# Substitutions in an antibody Fv against phosphocarrier protein

The target was a phosphocarrier protein from Salipaludibacillus.

Target sequence: MKVQKVIQVKDPFSVPAILSFVHLCSQYASDVYMYKGTIAYNPKCVLGAVQVMILLKESDEVTLIAEGSDAEEALGHIEEFFLSSCSPPVLKES

Starting Fv, numbered sequentially along its heavy (H:) and light (L:) chains: VH: DVQLQESGPSLVKPSQTLSLTCSVTGDSVSRFSWSWIRKFPGNRLEYMGYVSRSGSTRYNPSLKSRISITRDTSKNQYYLDLNSVTTEDTATYYCANLFLDYWGQGTLVTVSA VL: DIVLTQSPATLSVTPGNSVSLSCRASQSINHDLHWYQQKSHESPRLLIKFASFLESGIPSRFSGSGSGTDFTLSINSVETEDFGMYFCQQSIERLPTFGGGTKLEIK

All structures and binding effects described here were predicted by computation, not measured.

## Round 1: H:Ser33 to Gly

H:Ser33, in CDR-H1, hydrogen-bonded to target His77 and Glu80. Replacing it with Gly was predicted to impair binding severely. The variant could not be placed reliably, perhaps because Gly removed the hydroxyl and made the loop more flexible. The starting Fv remained the template, the best design so far.

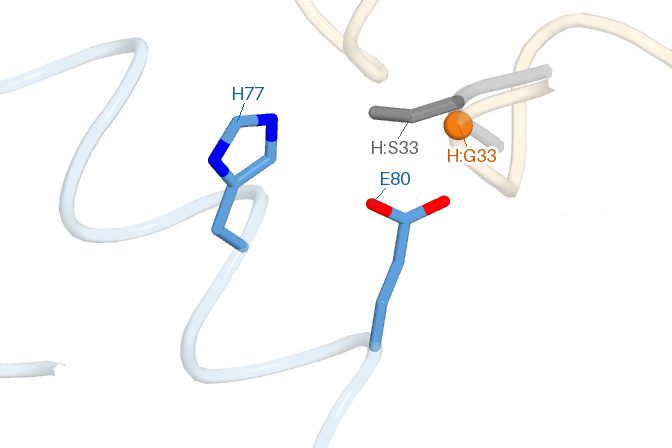
H:Ser33 to Gly, overlaid on the earlier pose, with the old side chain gray, the new residue orange, and target His77 and Glu80 blue. The close-ups each come from a single predicted structure, whose polar contacts are dashed; some don't hold up in repeat predictions, and the text doesn't count them.

## Round 2: H:Phe99 to Ile

H:Phe99, in CDR-H3, lay against target Glu80, Phe81 and Ser84. With Ile, the predicted hold on the target loosened greatly. No dependable pose emerged; a smaller, branched side chain may have been unable to replace the ring's broad packing.

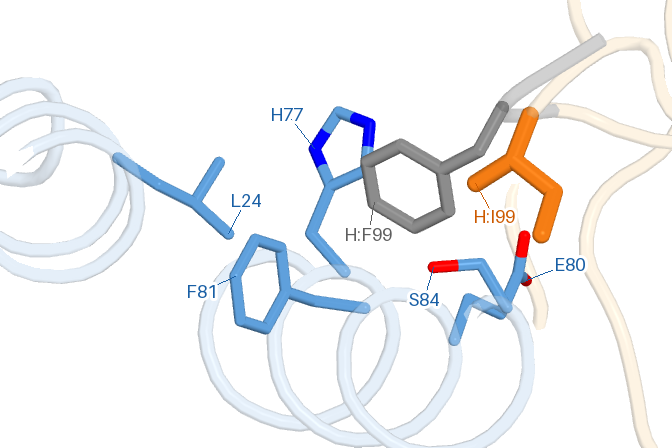
H:Phe99 to Ile, with target Glu80, Phe81 and Ser84.

## Round 3: H:Ser52 to Gln

H:Ser52, in CDR-H2, touched target His77. When Gln was modeled there, the complex was destabilized. Its geometry was uncertain, but the longer side chain may have crowded the target helix.

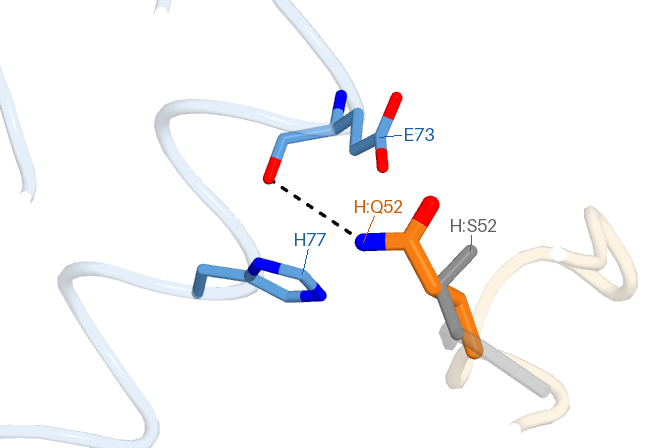
H:Ser52 to Gln, with target Glu73 and His77.

## Round 4: L:Phe50 to Tyr

L:Phe50, in CDR-L2, contacted target Ala17, Ser20 and Phe81. Tyr left the computed hold about as it was, and the template was retained. The new ring kept Ala17 and Ser20 but lost Phe81. L:Lys49 also lost its hydrogen bond to the target's Ser85 backbone, while L:Phe53 reached target Pro89, possibly compensating.

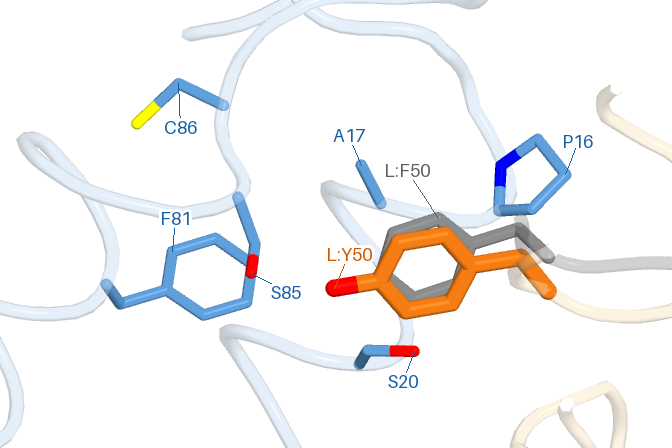
L:Phe50 to Tyr, with target Ala17, Ser20 and Phe81.

## Round 5: L:His31 to Asn

L:His31, in CDR-L1, rested on target Pro16. According to the model, Asn probably lowered affinity. Its contacts could not be assigned with confidence. Flat rings often stack well on proline, and a small amide may have been a poor substitute.

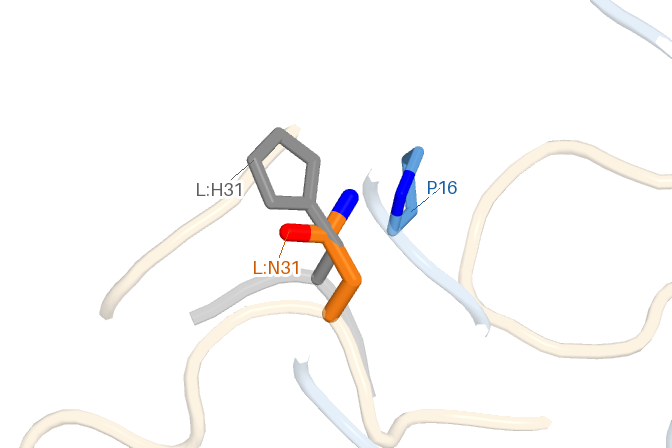
L:His31 to Asn, with target Pro16.

## Round 6: L:His31 to Phe and L:Leu54 to Tyr

L:His31, beside target Pro16, became Phe, while L:Leu54, a CDR-L2 residue with no persistent target contact, became Tyr. The pair made little difference to predicted binding and was not kept. L:Phe31 met target Leu19 instead, and L:Tyr54 found no stable partner. One ring contact may have replaced another, although neither substitution was tested alone.

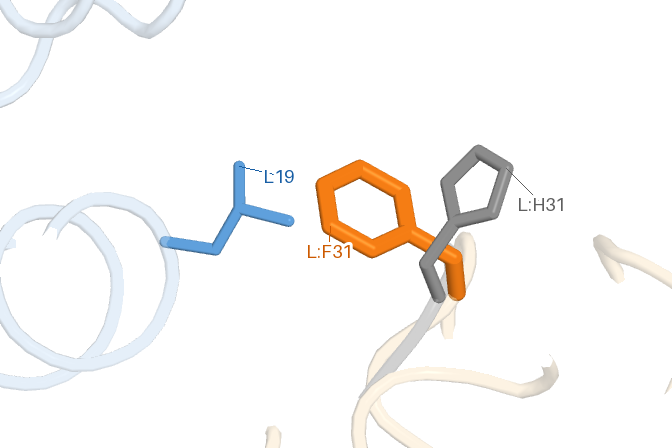
L:His31 to Phe, with target Leu19 and the earlier binder overlaid on the new pose.

## Round 7: H:Arg53 to Asn and H:Leu98 to Phe

H:Arg53, in CDR-H2, touched target Gly76 and formed a salt bridge with Glu79, but lay near the target's positively charged Lys5. H:Leu98, in CDR-H3, contacted target His77. With Asn and Phe in their respective places, the predicted hold tightened greatly, and this variant became the template.

H:Asn53 hydrogen-bonded to the backbone of target Glu72. H:Phe98 kept the His77 contact and added a backbone hydrogen bond to target Glu80. H:Arg31 took over the Glu79 salt bridge, while H:Ser33 now bonded to Glu80 only through its backbone. Relief of charge repulsion and fuller packing on His77 were both plausible causes, but their contributions could not be separated.

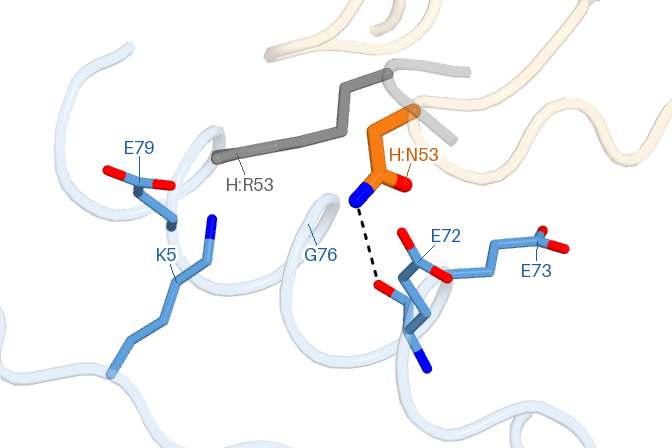
H:Arg53 to Asn, with target Lys5, Glu72, Gly76 and Glu79.

## Round 8: L:Glu55 to Met

L:Glu55, in CDR-L2, had no consistent target contact. Met left the modeled hold tighter than the template's and was carried forward. It packed against target Ser85, and L:Phe53 gained contact with target Pro89. A flexible, nonpolar side chain probably suited this loop better than a carboxylate, which is costly to remove from water.

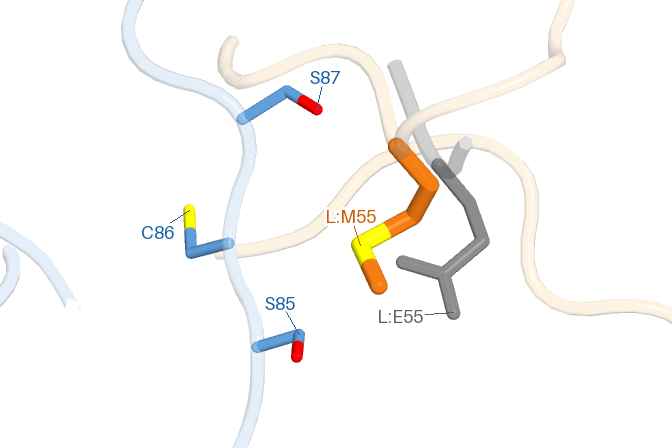
L:Glu55 to Met, with target Ser85, Cys86 and Ser87.

## Round 9: L:Ile92 to Trp

L:Ile92, in CDR-L3, lay against target His23 and made backbone hydrogen bonds to His23 and Gln27. In the model, Trp probably boosted affinity, and it entered the template. The His23 interactions persisted, while the Gln27 bond and the contact of L:Phe53 with target Pro89 disappeared. The broad indole may have covered His23 well enough to outweigh those losses.

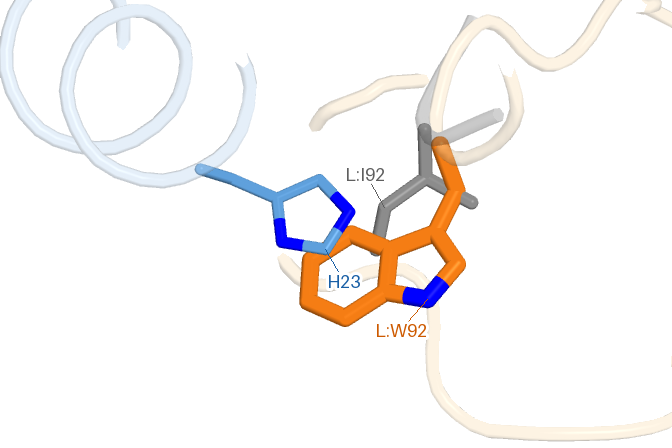
L:Ile92 to Trp, with target His23.

## Round 10: H:Tyr50 to Ser

H:Tyr50, in CDR-H2, hydrogen-bonded to target Glu73 and leaned on His77. Ser was predicted to impair binding. It was apparently too short to reach either partner. Packing also shifted elsewhere, with gains at target Leu24 and Gln27 and losses at Ser20 and Tyr28.

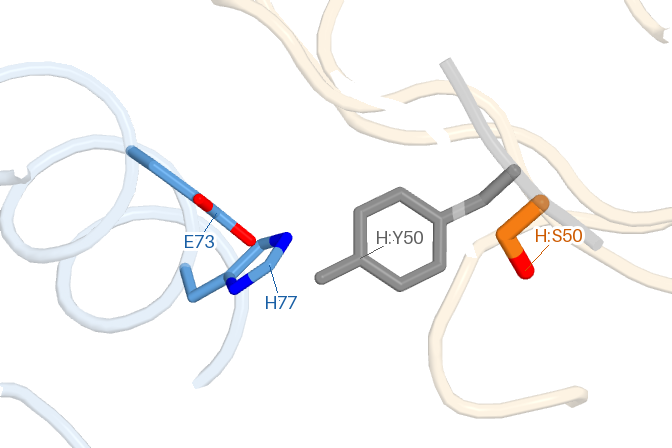
H:Tyr50 to Ser, with target Glu73 and His77.

## Round 11: L:Glu93 to Ser

L:Glu93, in CDR-L3, only grazed target Gln27. When Ser was modeled, the complex was essentially unaffected, and the template stood. Ser brushed Gln27 just as lightly, suggesting that this side chain contributed little.

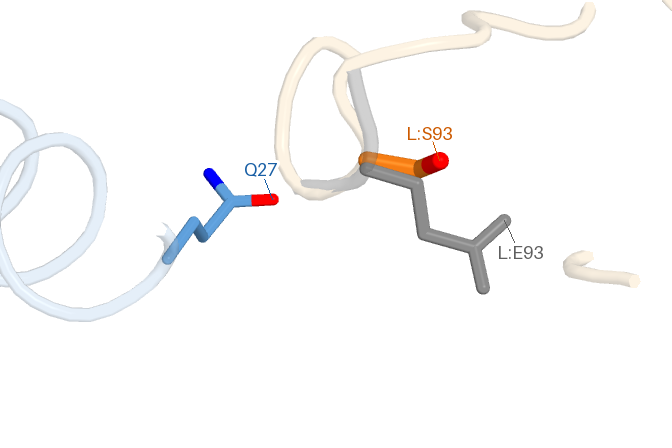
L:Glu93 to Ser, with target Gln27.

## Round 12: L:Asp32 to Leu

In the template, L:Asp32 of CDR-L1 touched target Ser20 and hydrogen-bonded to it. Leu left the predicted hold looser. It contacted target Ser20 and His23, but the added packing probably did not make up for depriving the serine of a polar partner.

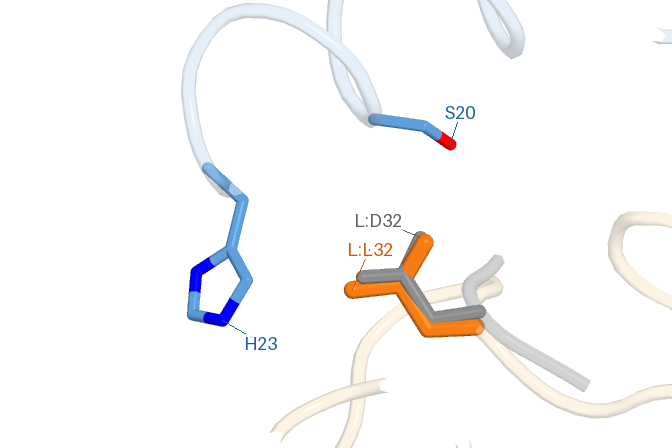
L:Asp32 to Leu, with target Ser20 and His23.

## Round 13: L:Arg94 to Ile

L:Arg94, in CDR-L3, formed a salt bridge with target Glu73, hydrogen-bonded to the Gln27 backbone and lay on Tyr28. By the model's estimate, Ile probably did not alter affinity, and it was not adopted. It packed against target Gln27 and Tyr28, so nonpolar contact may have offset the lost polar interactions.

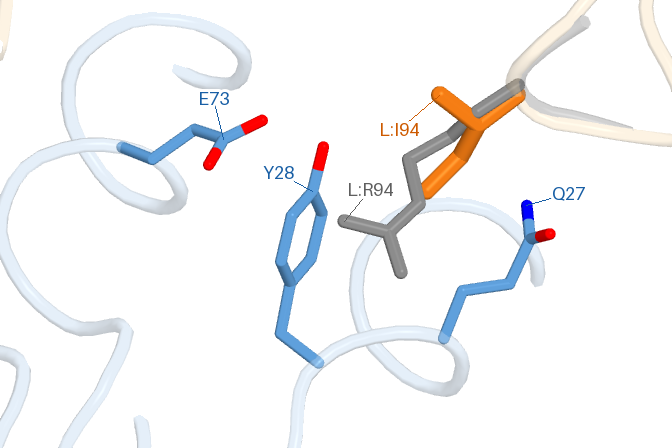
L:Arg94 to Ile, with target Gln27, Tyr28 and Glu73.

## Round 14: H:Phe32 to Leu

H:Phe32, in CDR-H1, spanned target Glu79, Glu80 and Leu83. Leu made no appreciable difference to computed binding, and Phe was retained. Only the Glu80 contact survived, implying that the others mattered little.

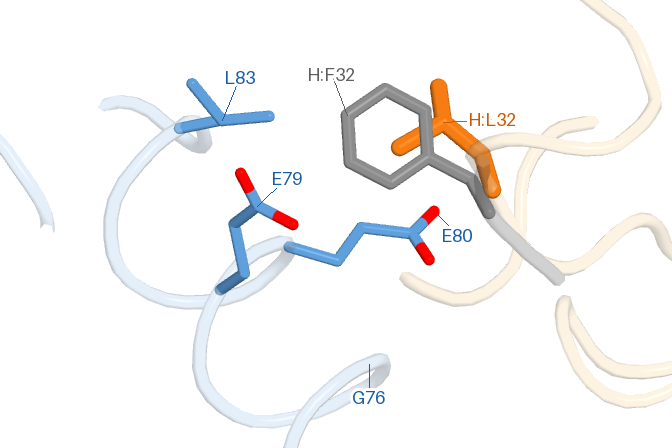
H:Phe32 to Leu, with target Glu79, Glu80 and Leu83.

## Round 15: H:Tyr50 to Leu

H:Tyr50 still engaged target Glu73 and His77. With Leu, the modeled hold loosened sharply. Leu kept neither contact, and L:Arg94 lost target Tyr28 and Glu73, although H:Arg58 formed a salt bridge with the latter. Together with the Ser result, this suggested a need for tyrosine's reach and hydroxyl that hydrophobicity alone could not meet.

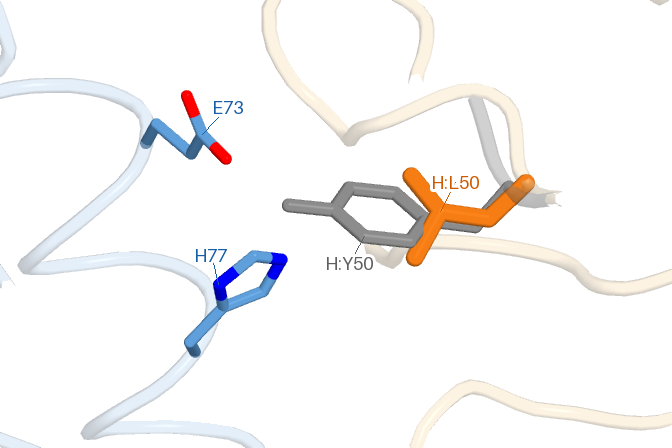
H:Tyr50 to Leu, with target Glu73 and His77.

## Round 16: L:Trp92 to Lys

L:Trp92 engaged target His23 through packing and a backbone hydrogen bond. When Lys was modeled, the complex was destabilized. Lys kept those interactions and restored the backbone bond to target Gln27, reproducing the pattern seen with Ile. The indole surface therefore seemed more valuable than that bond.

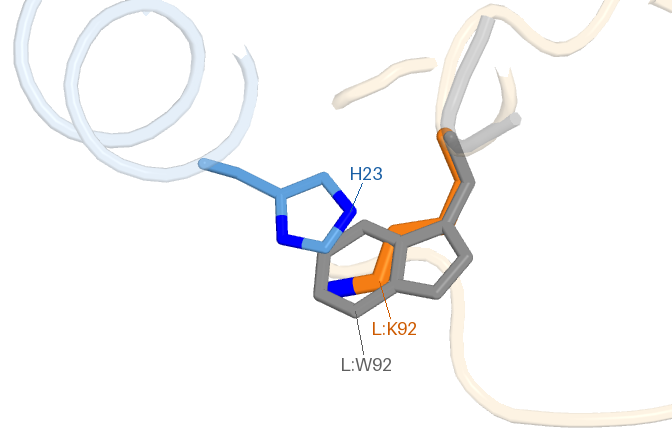
L:Trp92 to Lys, with target His23.

## Round 17: L:Phe50 to Leu

L:Phe50 still touched target Ala17, Ser20 and Phe81. Leu left the predicted hold roughly equal to the template's and was not kept. It retained only Ala17, and H:Asp101 lost a hydrogen bond to target Ser84. The contacts did not explain why these losses were tolerated.

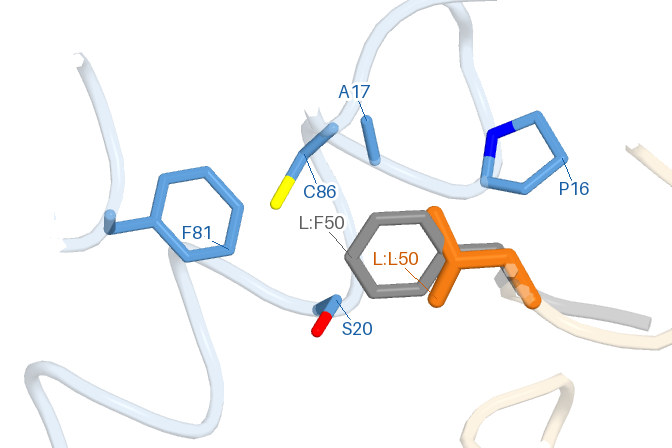
L:Phe50 to Leu, with target Ala17, Ser20 and Phe81.

## Round 18: H:Ser52 to Arg and L:Asp32 to Asn

H:Ser52 now touched target Glu73, while L:Asp32 packed against and hydrogen-bonded to target Ser20. Per the model, Arg and Asn together probably lowered affinity greatly. H:Arg52 contacted target Glu73 and His77, but H:Asn53, H:Ser54 and H:Ser56 lost their interactions with target Glu72 or Glu73. L:Asn32 kept only the hydrogen bond. Crowding of CDR-H2 would fit the earlier Gln result, although a cost from L:Asn32 could not be excluded.

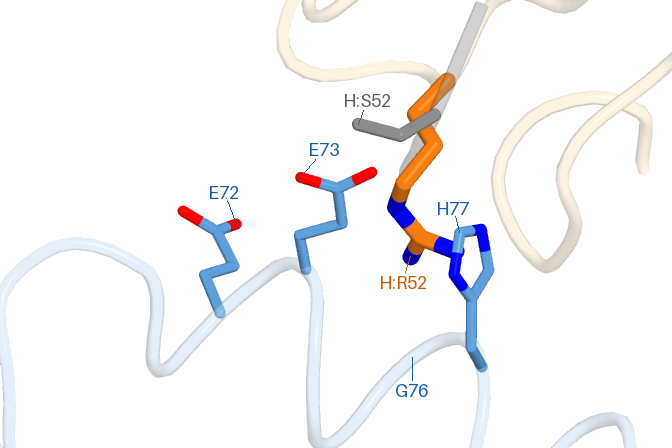
H:Ser52 to Arg, with target Glu72, Glu73 and His77.

## Final design and target preferences

The best design combined H:Arg53 to Asn, H:Leu98 to Phe, L:Glu55 to Met and L:Ile92 to Trp. It was predicted to bind far better than the starting Fv, with a confidently modeled interface.

Final sequence: VH: DVQLQESGPSLVKPSQTLSLTCSVTGDSVSRFSWSWIRKFPGNRLEYMGYVSNSGSTRYNPSLKSRISITRDTSKNQYYLDLNSVTTEDTATYYCANFFLDYWGQGTLVTVSA VL: DIVLTQSPATLSVTPGNSVSLSCRASQSINHDLHWYQQKSHESPRLLIKFASFLMSGIPSRFSGSGSGTDFTLSINSVETEDFGMYFCQQSWERLPTFGGGTKLEIK

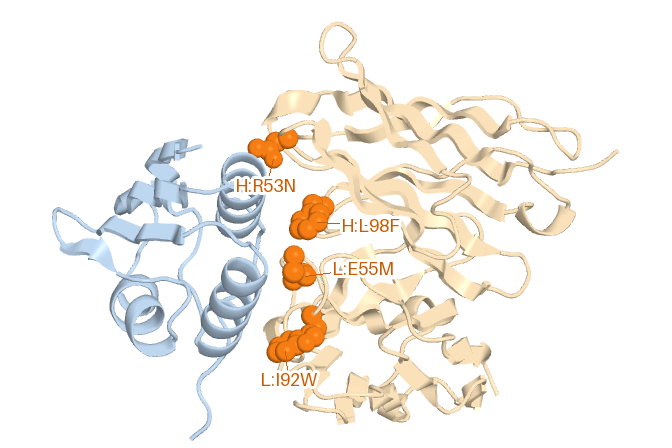
The final complex, with the target pale blue, the binder pale orange and the substituted side chains as orange spheres.

Along the target helix from Glu72 to Leu83, the predictions favored aromatic side chains at H:Tyr50 and H:Phe99, with small polar ones at H:Ser33 and H:Ser52. Neutral H:Asn53 and aromatic H:Phe98 were favored as a pair. In the light chain, they favored L:Trp92 against target His23, nonpolar L:Met55 against target Ser85, hydrogen-bonding L:Asp32 beside target Ser20, and probably a ring at L:31.

H:32, L:50, L:93 and L:94 tolerated the replacements tried, without predicted gain. The predictions argued against Gly at H:33, bulk at H:52, Asn at L:31, Leu at L:32, and giving up the rings at H:50, H:99 or L:92.